Scientist: The target is an integron protein from Sphingomonadales, possibly a single domain of it: MTRSALLAFAALTLALPVRAEAPAARPVLVGGYSELDACPSMGAIIPLRKGGDGYVAVRAAPNRKARELDRLTSGRELLLCQESEDGAWVGVIYPEPFGGVGPGDCGVSQSSNGPPRPYDGVCLSGWVARRYVVVTAG

The starting binder is this nanobody: QLQLVESGGGLVQAGGSLRLSCTASGSAYQMGWFRQGPGKEREFVAVIRVETGSTYYVDSVKGRFTISRDNAKNTLYLQMNSLKSEDTAVYYCAAESDPGEFTYQYWGKGTRVTVSS

Here is the predicted structure of the unmutated complex.
């Protein structure tokens, strides 16, 4: 009389919480203004709280959960190229701070005759919360 | 429609002070001062975000000019100290009524400031 006890190991699969993916990247679009430069305005980052480590994130999409691409401090100048659908974000273009190019070298100082197109030039681009940006030229 | 009326311009000696005022007929998202000197393009001077009171200045006026606002009076101020001849200009009040416009939609007629040596 053979007693075979088969112990079945039930593998307890822990259901790890599915992490919400970051919003997909949204390229900054330039152009689509028949009488204006491809980025029609300039702005700057508002002075942030005194004495803090204040910065404004540049994000891959017009969403506070989108991937952070860069960090900008007070007074950083920006080309203002696109408004998000809700008006809460601005698509910006800016040169690297030590890269040897100025805003005029970003390739968006000329009018565009075509529809808006993704920025593909030499400068940095991304989305900044509109409340941190003031218009300094139009 | 938002209306802006500047006052307080005049003639002042270098090193002197003036205070400009701008009365707005309603609320704005941000308000600012621009100026146009003789033979020059209009240039940015200072801005205040109305809700937060945050300010930003062009470098040439930092430490000399102060933008402020009296919310109860819908009045924007520019206190100008240590005035220099290069500050001679027509000063314009401007307002952005809603965010996302990339422009100042409303402008005053300007007030002239002349700084003599």
């Amino acid at each position: 009389m053979t007693r075979s006890a088969l112990l079945a190991f039930a593998a307890l699969t822990l259901a790890l919480p599915v992490r919400a993916e970051a919003p997909a990247a949204r390229p900054v679009l330039v152009g689509g203004y028949s009488e204006l430069d491809a980025c029609p305005s300039m702005g700057a980052i508002i002075p942030l709280r005194k004495g803090g480590d204040g910065y404004v994130a540049v994000r891959a999409a017009p969403n506070r959960k989108a991937r952070e691409l860069d960090r900008l401090t007070s007074g950083r100048e920006l080309l203002l190229c696109q408004e998000s659908e809700d008006g809460a974000w601005v698509g910006v273009i800016y040169p690297e701070p030590f890269g040897g190019v100025g805003p005029g070298d970003c390739g968006v100082s000329q009018s565009s005759n075509g529809p808006p197109r993704p920025y593909d030039g030499v400068c940095l681009s991304g989305w900044v919360a509109r409340r941190y940006v003031v218009v300094t030229a139009g | 429609q938002l209306q802006l009326v500047e006052s307080g311009g005049g003639l002042v000696q270098a090193g002197g002070s003036l205070r400009l005022s701008c009365t707005a007929s309603g609320s704005a998202y941000q308000m600012g001062w621009f100026r146009q000197g003789p033979g020059k393009e209009r240039e940015f001077v200072a801005v205040i975000r109305v809700e937060t009171g945050s300010t930003y200045y062009v470098d040439s006026v930092k430490g000399r000019f102060t933008i402020s606002r009296d919310n109860a009076k819908n009045t924007l101020y520019l206190q100008m100290n240590s005035l220099k001849s290069e500050d001679t200009a027509v000063y314009y009040c401007a307002a952005e009524s809603d965010p996302g416009e990339f422009t100042y939609q409303y402008w005053g007629k300007g007030t002239r400031v002349t700084v003599s040596s």

Where do they meet?

Colleague: Mainly along the target's V133 to T136 strand, beside helical R130 and R131. Binder Q30, F44, V47, Y56 and Y104 rest on that strand, while binder F102 lies against target L80, Q82, E83 and V90. Numbering is sequential along each chain, not an antibody scheme. All structures and binding effects here are a prediction model's plausible guesses, not measurements.

Scientist: Characterise the outcome of the first step, S54I+Y104V.

Colleague: Greatly impaired predicted binding. Binder S54 only grazes target I46, but Y104 lies against target V135 and hydrogen-bonds to its backbone. The variant has no reliable placement. Losing the tyrosine is the likelier cause, though the substitutions aren't separated. The start remains the running best.

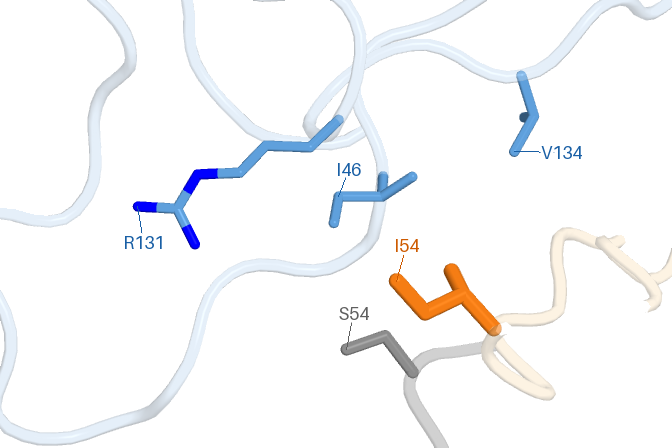
S54I near target I46, R131 and V134, with the old side chain gray, the new one orange and target residues blue. Each close-up shows one of several predicted models, with close polar atoms joined by dashes; the discussion ignores those that don't recur across predictions.

Scientist: Tell me whether R49L+G100R affects binding.

Colleague: It seems to: predicted binding improves greatly, and both carry forward. Binder R49 hydrogen-bonds to the backbone of target R131 and V133, but sits near the likewise positive R130. Leucine instead nestles against target I46 and V134. Binder R100 skims the target's acidic E83, E85 and D86. Relieved repulsion and better charge matching may both help. Binder F34 also gains target A137 and G138, and binder P99 a backbone hydrogen bond to R130.

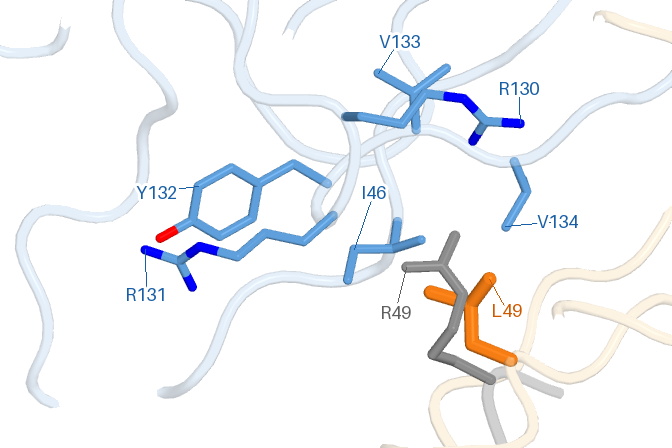
R49L beside target I46 and R130 to V134.

Scientist: How's binding affected by R100D?

Colleague: It isn't, really, in the prediction, so R100 stays. Arginine only brushes the target's acidic patch, and aspartate just grazes target E83. Tolerating a charge reversal suggests that R49L supplies most of the previous gain.

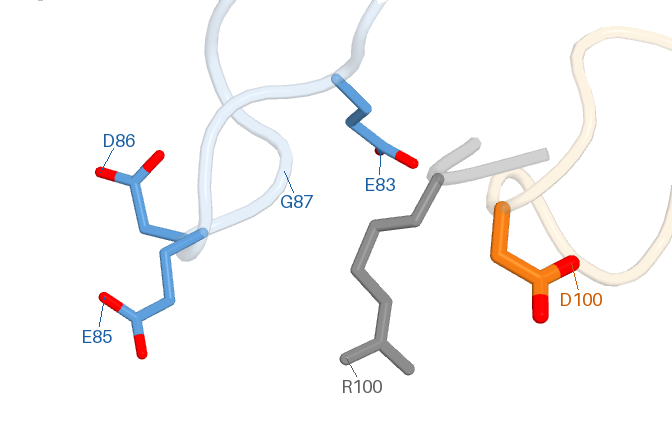
R100D near target E83, E85, D86 and G87.

Scientist: Is Y104H predicted to strengthen or weaken binding?

Colleague: To weaken it greatly. Histidine keeps no stable contact, forfeiting tyrosine's packing and hydrogen bond at target V135. The recently gained binder F34 and P99 contacts vanish as others form, including binder T103 on target Y33. The shorter ring probably can't anchor the loop.

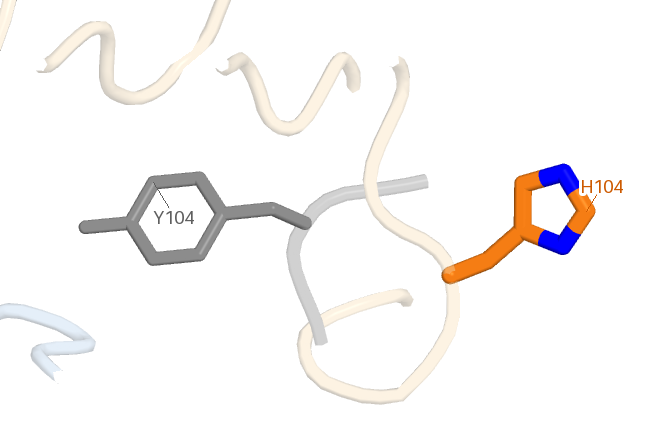
Y104H, with the old binder laid onto the new pose.

Scientist: How does Y29F+Y56H look for binding?

Colleague: Poor; predicted binding deteriorates. Either ring at binder position 29 hardly reaches target R130. Binder Y56 covers target A44, G75, V134 and T136, and histidine lets go of T136. That surface may need the larger ring, though Y29F could contribute.

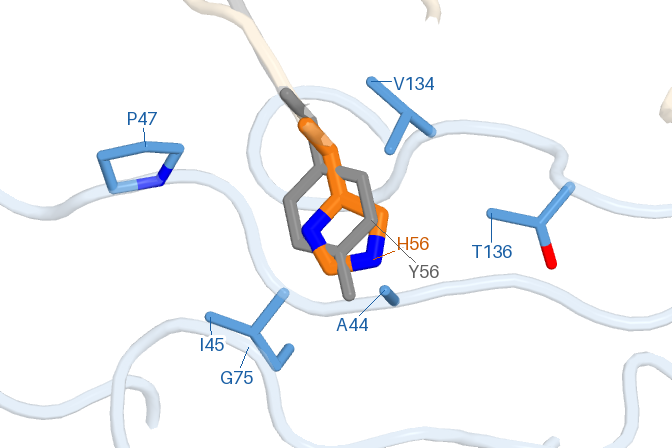
Y56H among target A44, G75, V134 and T136.

Scientist: Characterise the binding outcome of V47T+E96H.

Colleague: Essentially unchanged predicted binding, so neither is kept. Threonine, similar in shape to valine, still meets target V134. Binder E96's salt bridge to target R130 becomes a hydrogen bond from histidine, hinting that the charge pair is dispensable.

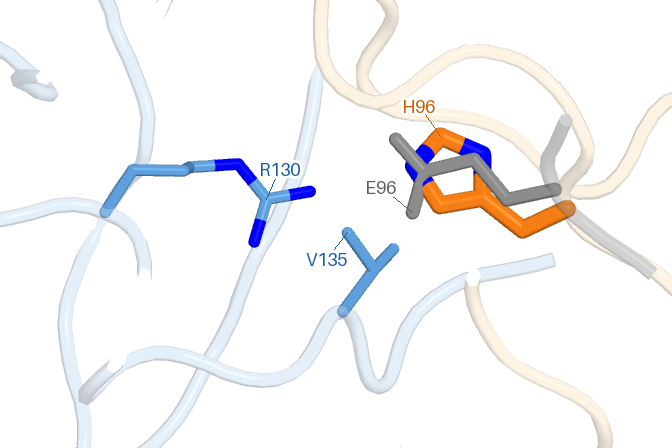
E96H beside target R130 and V135.

Scientist: Tell me whether E96I affects binding.

Colleague: It appears to: modelled binding improves, and I96 joins the running best. The salt bridge to target R130 gives way to packing against V135. Burying nonpolar surface plausibly pays better than pairing charges that water also stabilises. The binder shifts too: Q30, E101 and T103 gain target V134, R130 and G138 respectively, while binder F34 leaves target A137 and G138, and L49 leaves target I46.

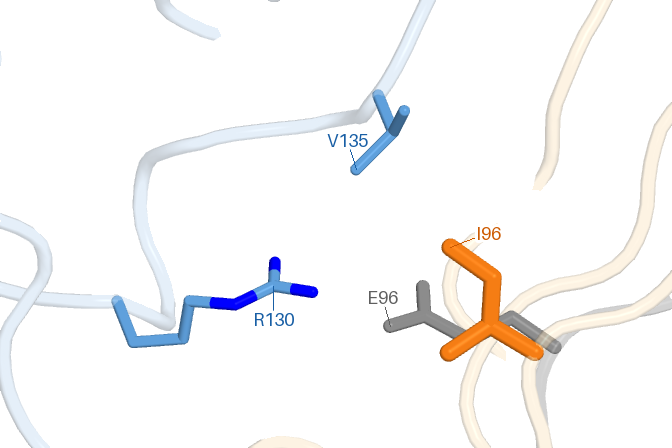
E96I beside target R130 and V135.

Scientist: How's binding affected by Y29L+E101D?

Colleague: Negatively, by prediction. Binder Y29 now leans on target R130, and leucine loses that contact. Binder D101 keeps the backbone hydrogen bond to R130 and adds one to target E83, while binder R100 leaves target G87. Losing an aromatic face against arginine may matter, but either substitution could be responsible.

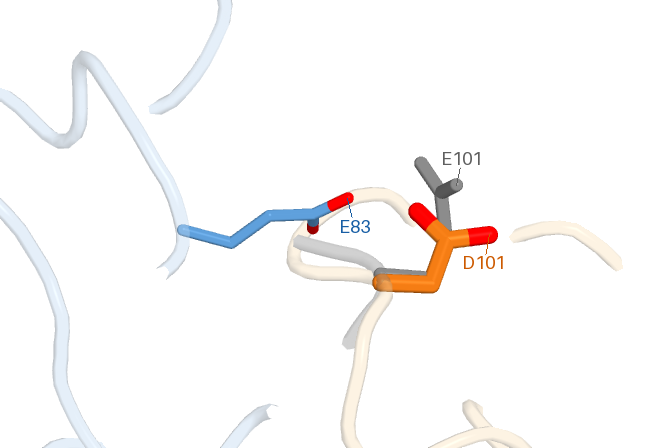
E101D near target E83.

Scientist: Is E101G predicted to strengthen or weaken binding?

Colleague: To weaken it. The backbone hydrogen bond to target R130 survives, so the contacts don't explain this. Glycine may make the binder's loop too flexible.

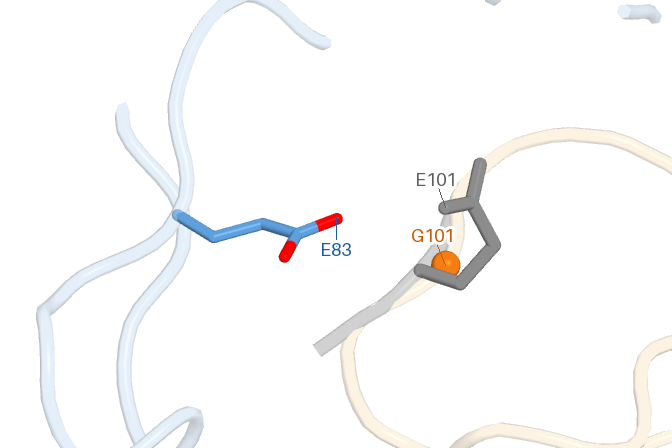
E101G near target E83.

Scientist: How does Y29W+L49Q look?

Colleague: Unfavourable; computed binding falls. Tryptophan only brushes target R130, where tyrosine sits firmly. Glutamine trades leucine's contact with target V134 for a hydrogen bond to the R131 backbone, and binder T103 and Y104 lose target G138. Like arginine earlier, glutamine suggests that polar bonds here don't replace hydrophobic packing, though it isn't isolated.

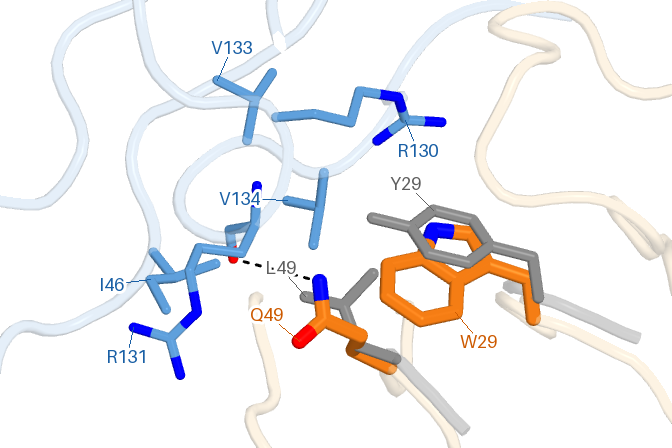
L49Q and Y29W around target I46, R130, R131, V133 and V134.

Scientist: Characterise the outcome of L49I+P99K.

Colleague: About the same predicted binding, so the running best stands. Isoleucine holds target V134 as leucine does. Lysine retains proline's backbone hydrogen bond to target R130 and reaches G87, but binder R100 loses G87, perhaps an even exchange.

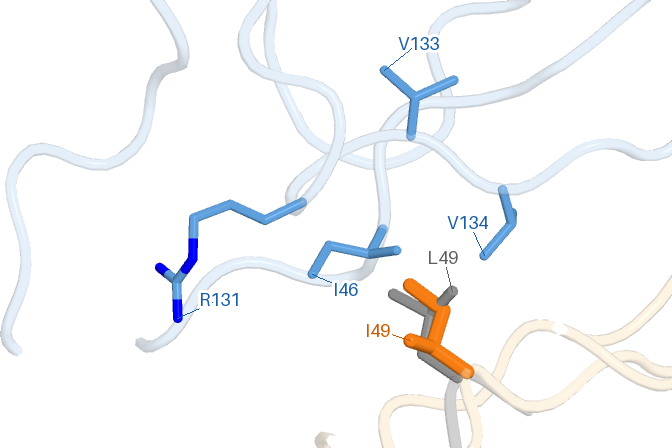
L49I near target I46, R131, V133 and V134.

Scientist: Tell me whether R100Y+E101L affects binding.

Colleague: It seems to: predicted binding weakens. Binder R100 now rests on target D86 and G87, and tyrosine keeps only G87. Leucine preserves the backbone hydrogen bond to target R130. Losing D86 may cost something, but so may losing binder E101, since every variant replacing it fares worse.

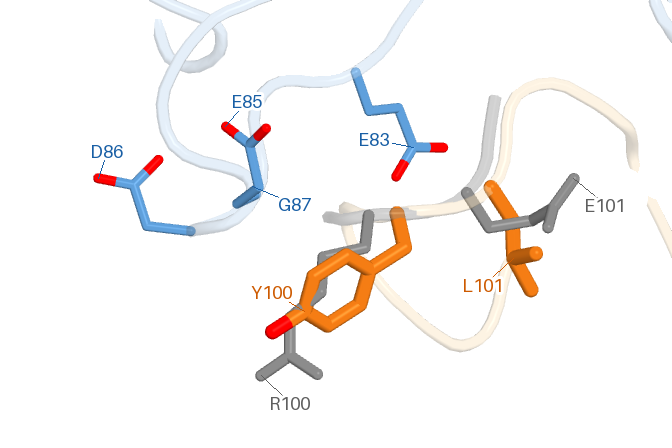
R100Y and E101L near target E83, E85, D86 and G87.

Scientist: How's binding affected by V47N+F102D?

Colleague: Very negatively in the prediction, which no longer settles on a trustworthy complex. In the running best, V47 touches target V134, and F102 fits against target P40, S41 and L80 to E83. Aspartate would put negative charge beside target L80 and E83, a likely mismatch, while asparagine makes another hydrophobic contact polar.

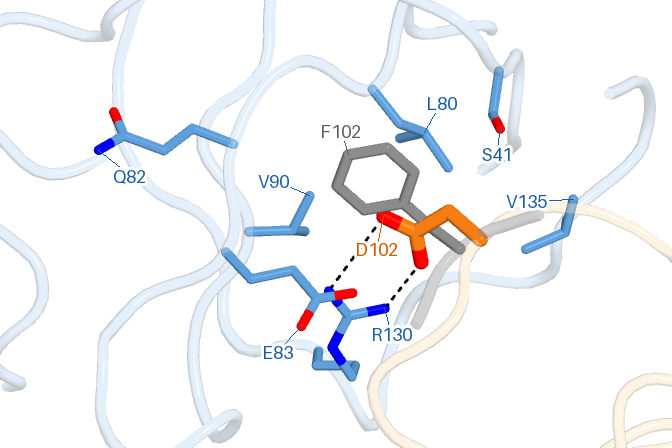
F102D among target S41, L80, Q82, E83 and V90.

Scientist: Is I96H+Y104F predicted to strengthen or weaken binding?

Colleague: To weaken it. Histidine swaps isoleucine's packing on target V135 for a hydrogen bond to R130. Phenylalanine, lacking the hydroxyl, still covers V135, but the hydrogen bonds to the backbone of target V135 and G138 disappear. Both substitutions may hurt, and new contacts from binder F34 and W107 at the target's C-terminus apparently don't compensate.

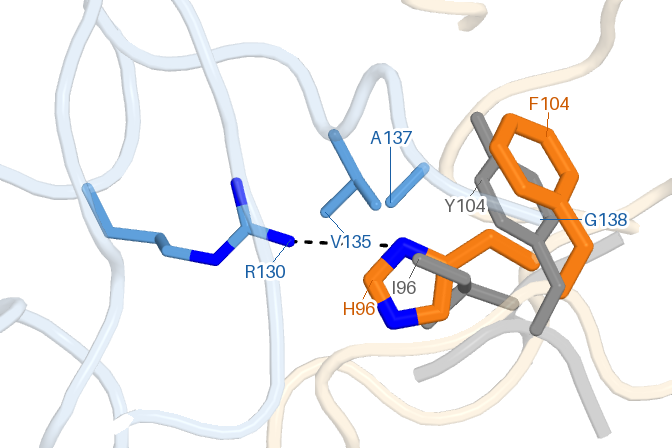
Y104F and I96H around target R130, V135, A137 and G138.

Scientist: How does P99R+F102L look for binding?

Colleague: Promising: predicted binding improves, and both carry forward. Arginine keeps the backbone hydrogen bond to target R130, adds one to the backbone of target D86, and lies along G87 and A88. Leucine preserves nearly all of phenylalanine's contacts, losing only the packing against target S41. The added grip on the target's loop looks the likelier cause, though neither substitution is tried alone.

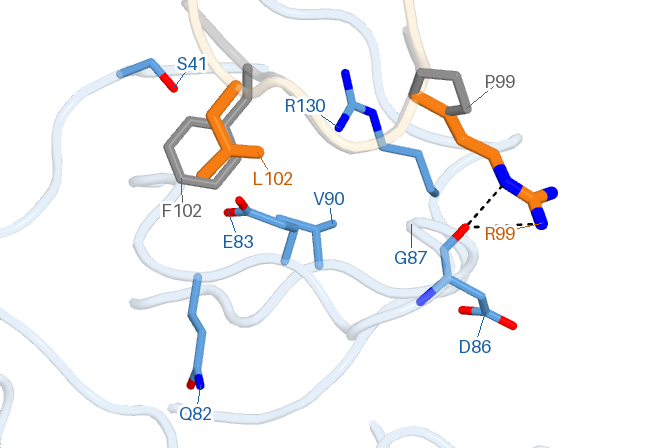
F102L and P99R among target S41, Q82, E83, D86, G87 and R130.

Scientist: Characterise the binding outcome of R99W.

Colleague: Impaired predicted binding. Tryptophan keeps target G87 and the backbone bond to R130, but loses A88 and the hydrogen bond to D86. Binder L102 also slips off target C81. A long, flexible hydrogen-bond donor seems to suit this loop better than a bulky ring.

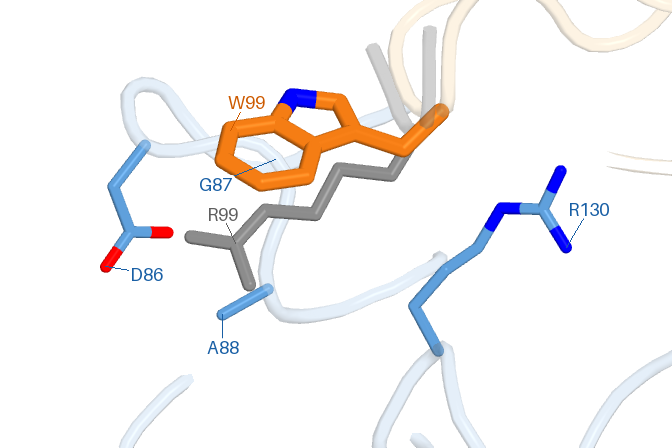
R99W beside target D86, G87, A88 and R130.

Scientist: Tell me whether L102T affects binding.

Colleague: It doesn't appear to in the prediction, so L102 stays. Threonine gives up target P40, C81 and Q82, but keeps L80, E83 and the backbone bond to S41. Its new hydrogen bond to E83 may offset the lost packing.

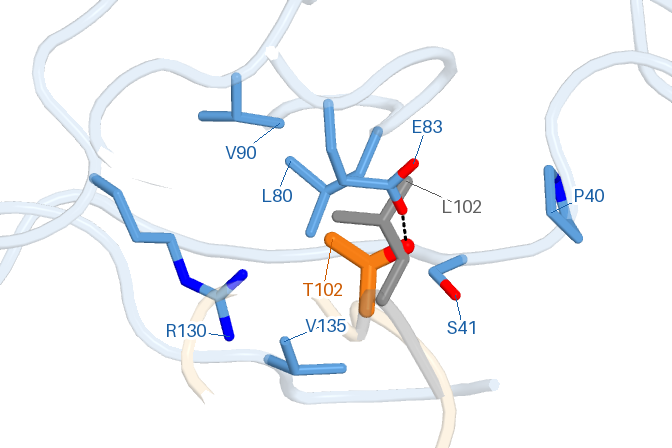
L102T among target P40, S41, L80, E83 and V90.

Scientist: Which design comes out best overall?

Colleague: The one carrying R49L+E96I+P99R+G100R+F102L, predicted to bind far better than the start, with a confidently modelled interface: QLQLVESGGGLVQAGGSLRLSCTASGSAYQMGWFRQGPGKEREFVAVILVETGSTYYVDSVKGRFTISRDNAKNTLYLQMNSLKSEDTAVYYCAAISDRRELTYQYWGKGTRVTVSS

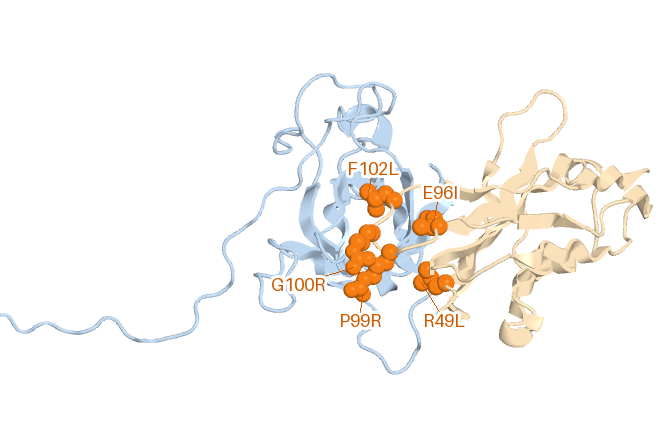
The final complex, target pale blue and binder pale orange, with side chains that differ from the start as orange spheres.

Scientist: So what does this target want from a binder?

Colleague: The predictions favor hydrophobic cover over target V134 and V135: leucine or isoleucine at binder position 49, isoleucine at 96, and tyrosines at 56 and especially 104, which also hydrogen-bonds to the target's backbone. They favor arginine at binder 99 against the target's D86 to A88 loop, and keeping binder Y29 and E101, with weaker support for R100. Binder position 102 accepts phenylalanine, leucine or threonine.

They argue against shrinking binder Y104, tryptophan at 99 and glycine at 101. On the less certain evidence of paired substitutions, they also disfavor arginine or glutamine at binder 49 and a negative charge at 102, next to target E83.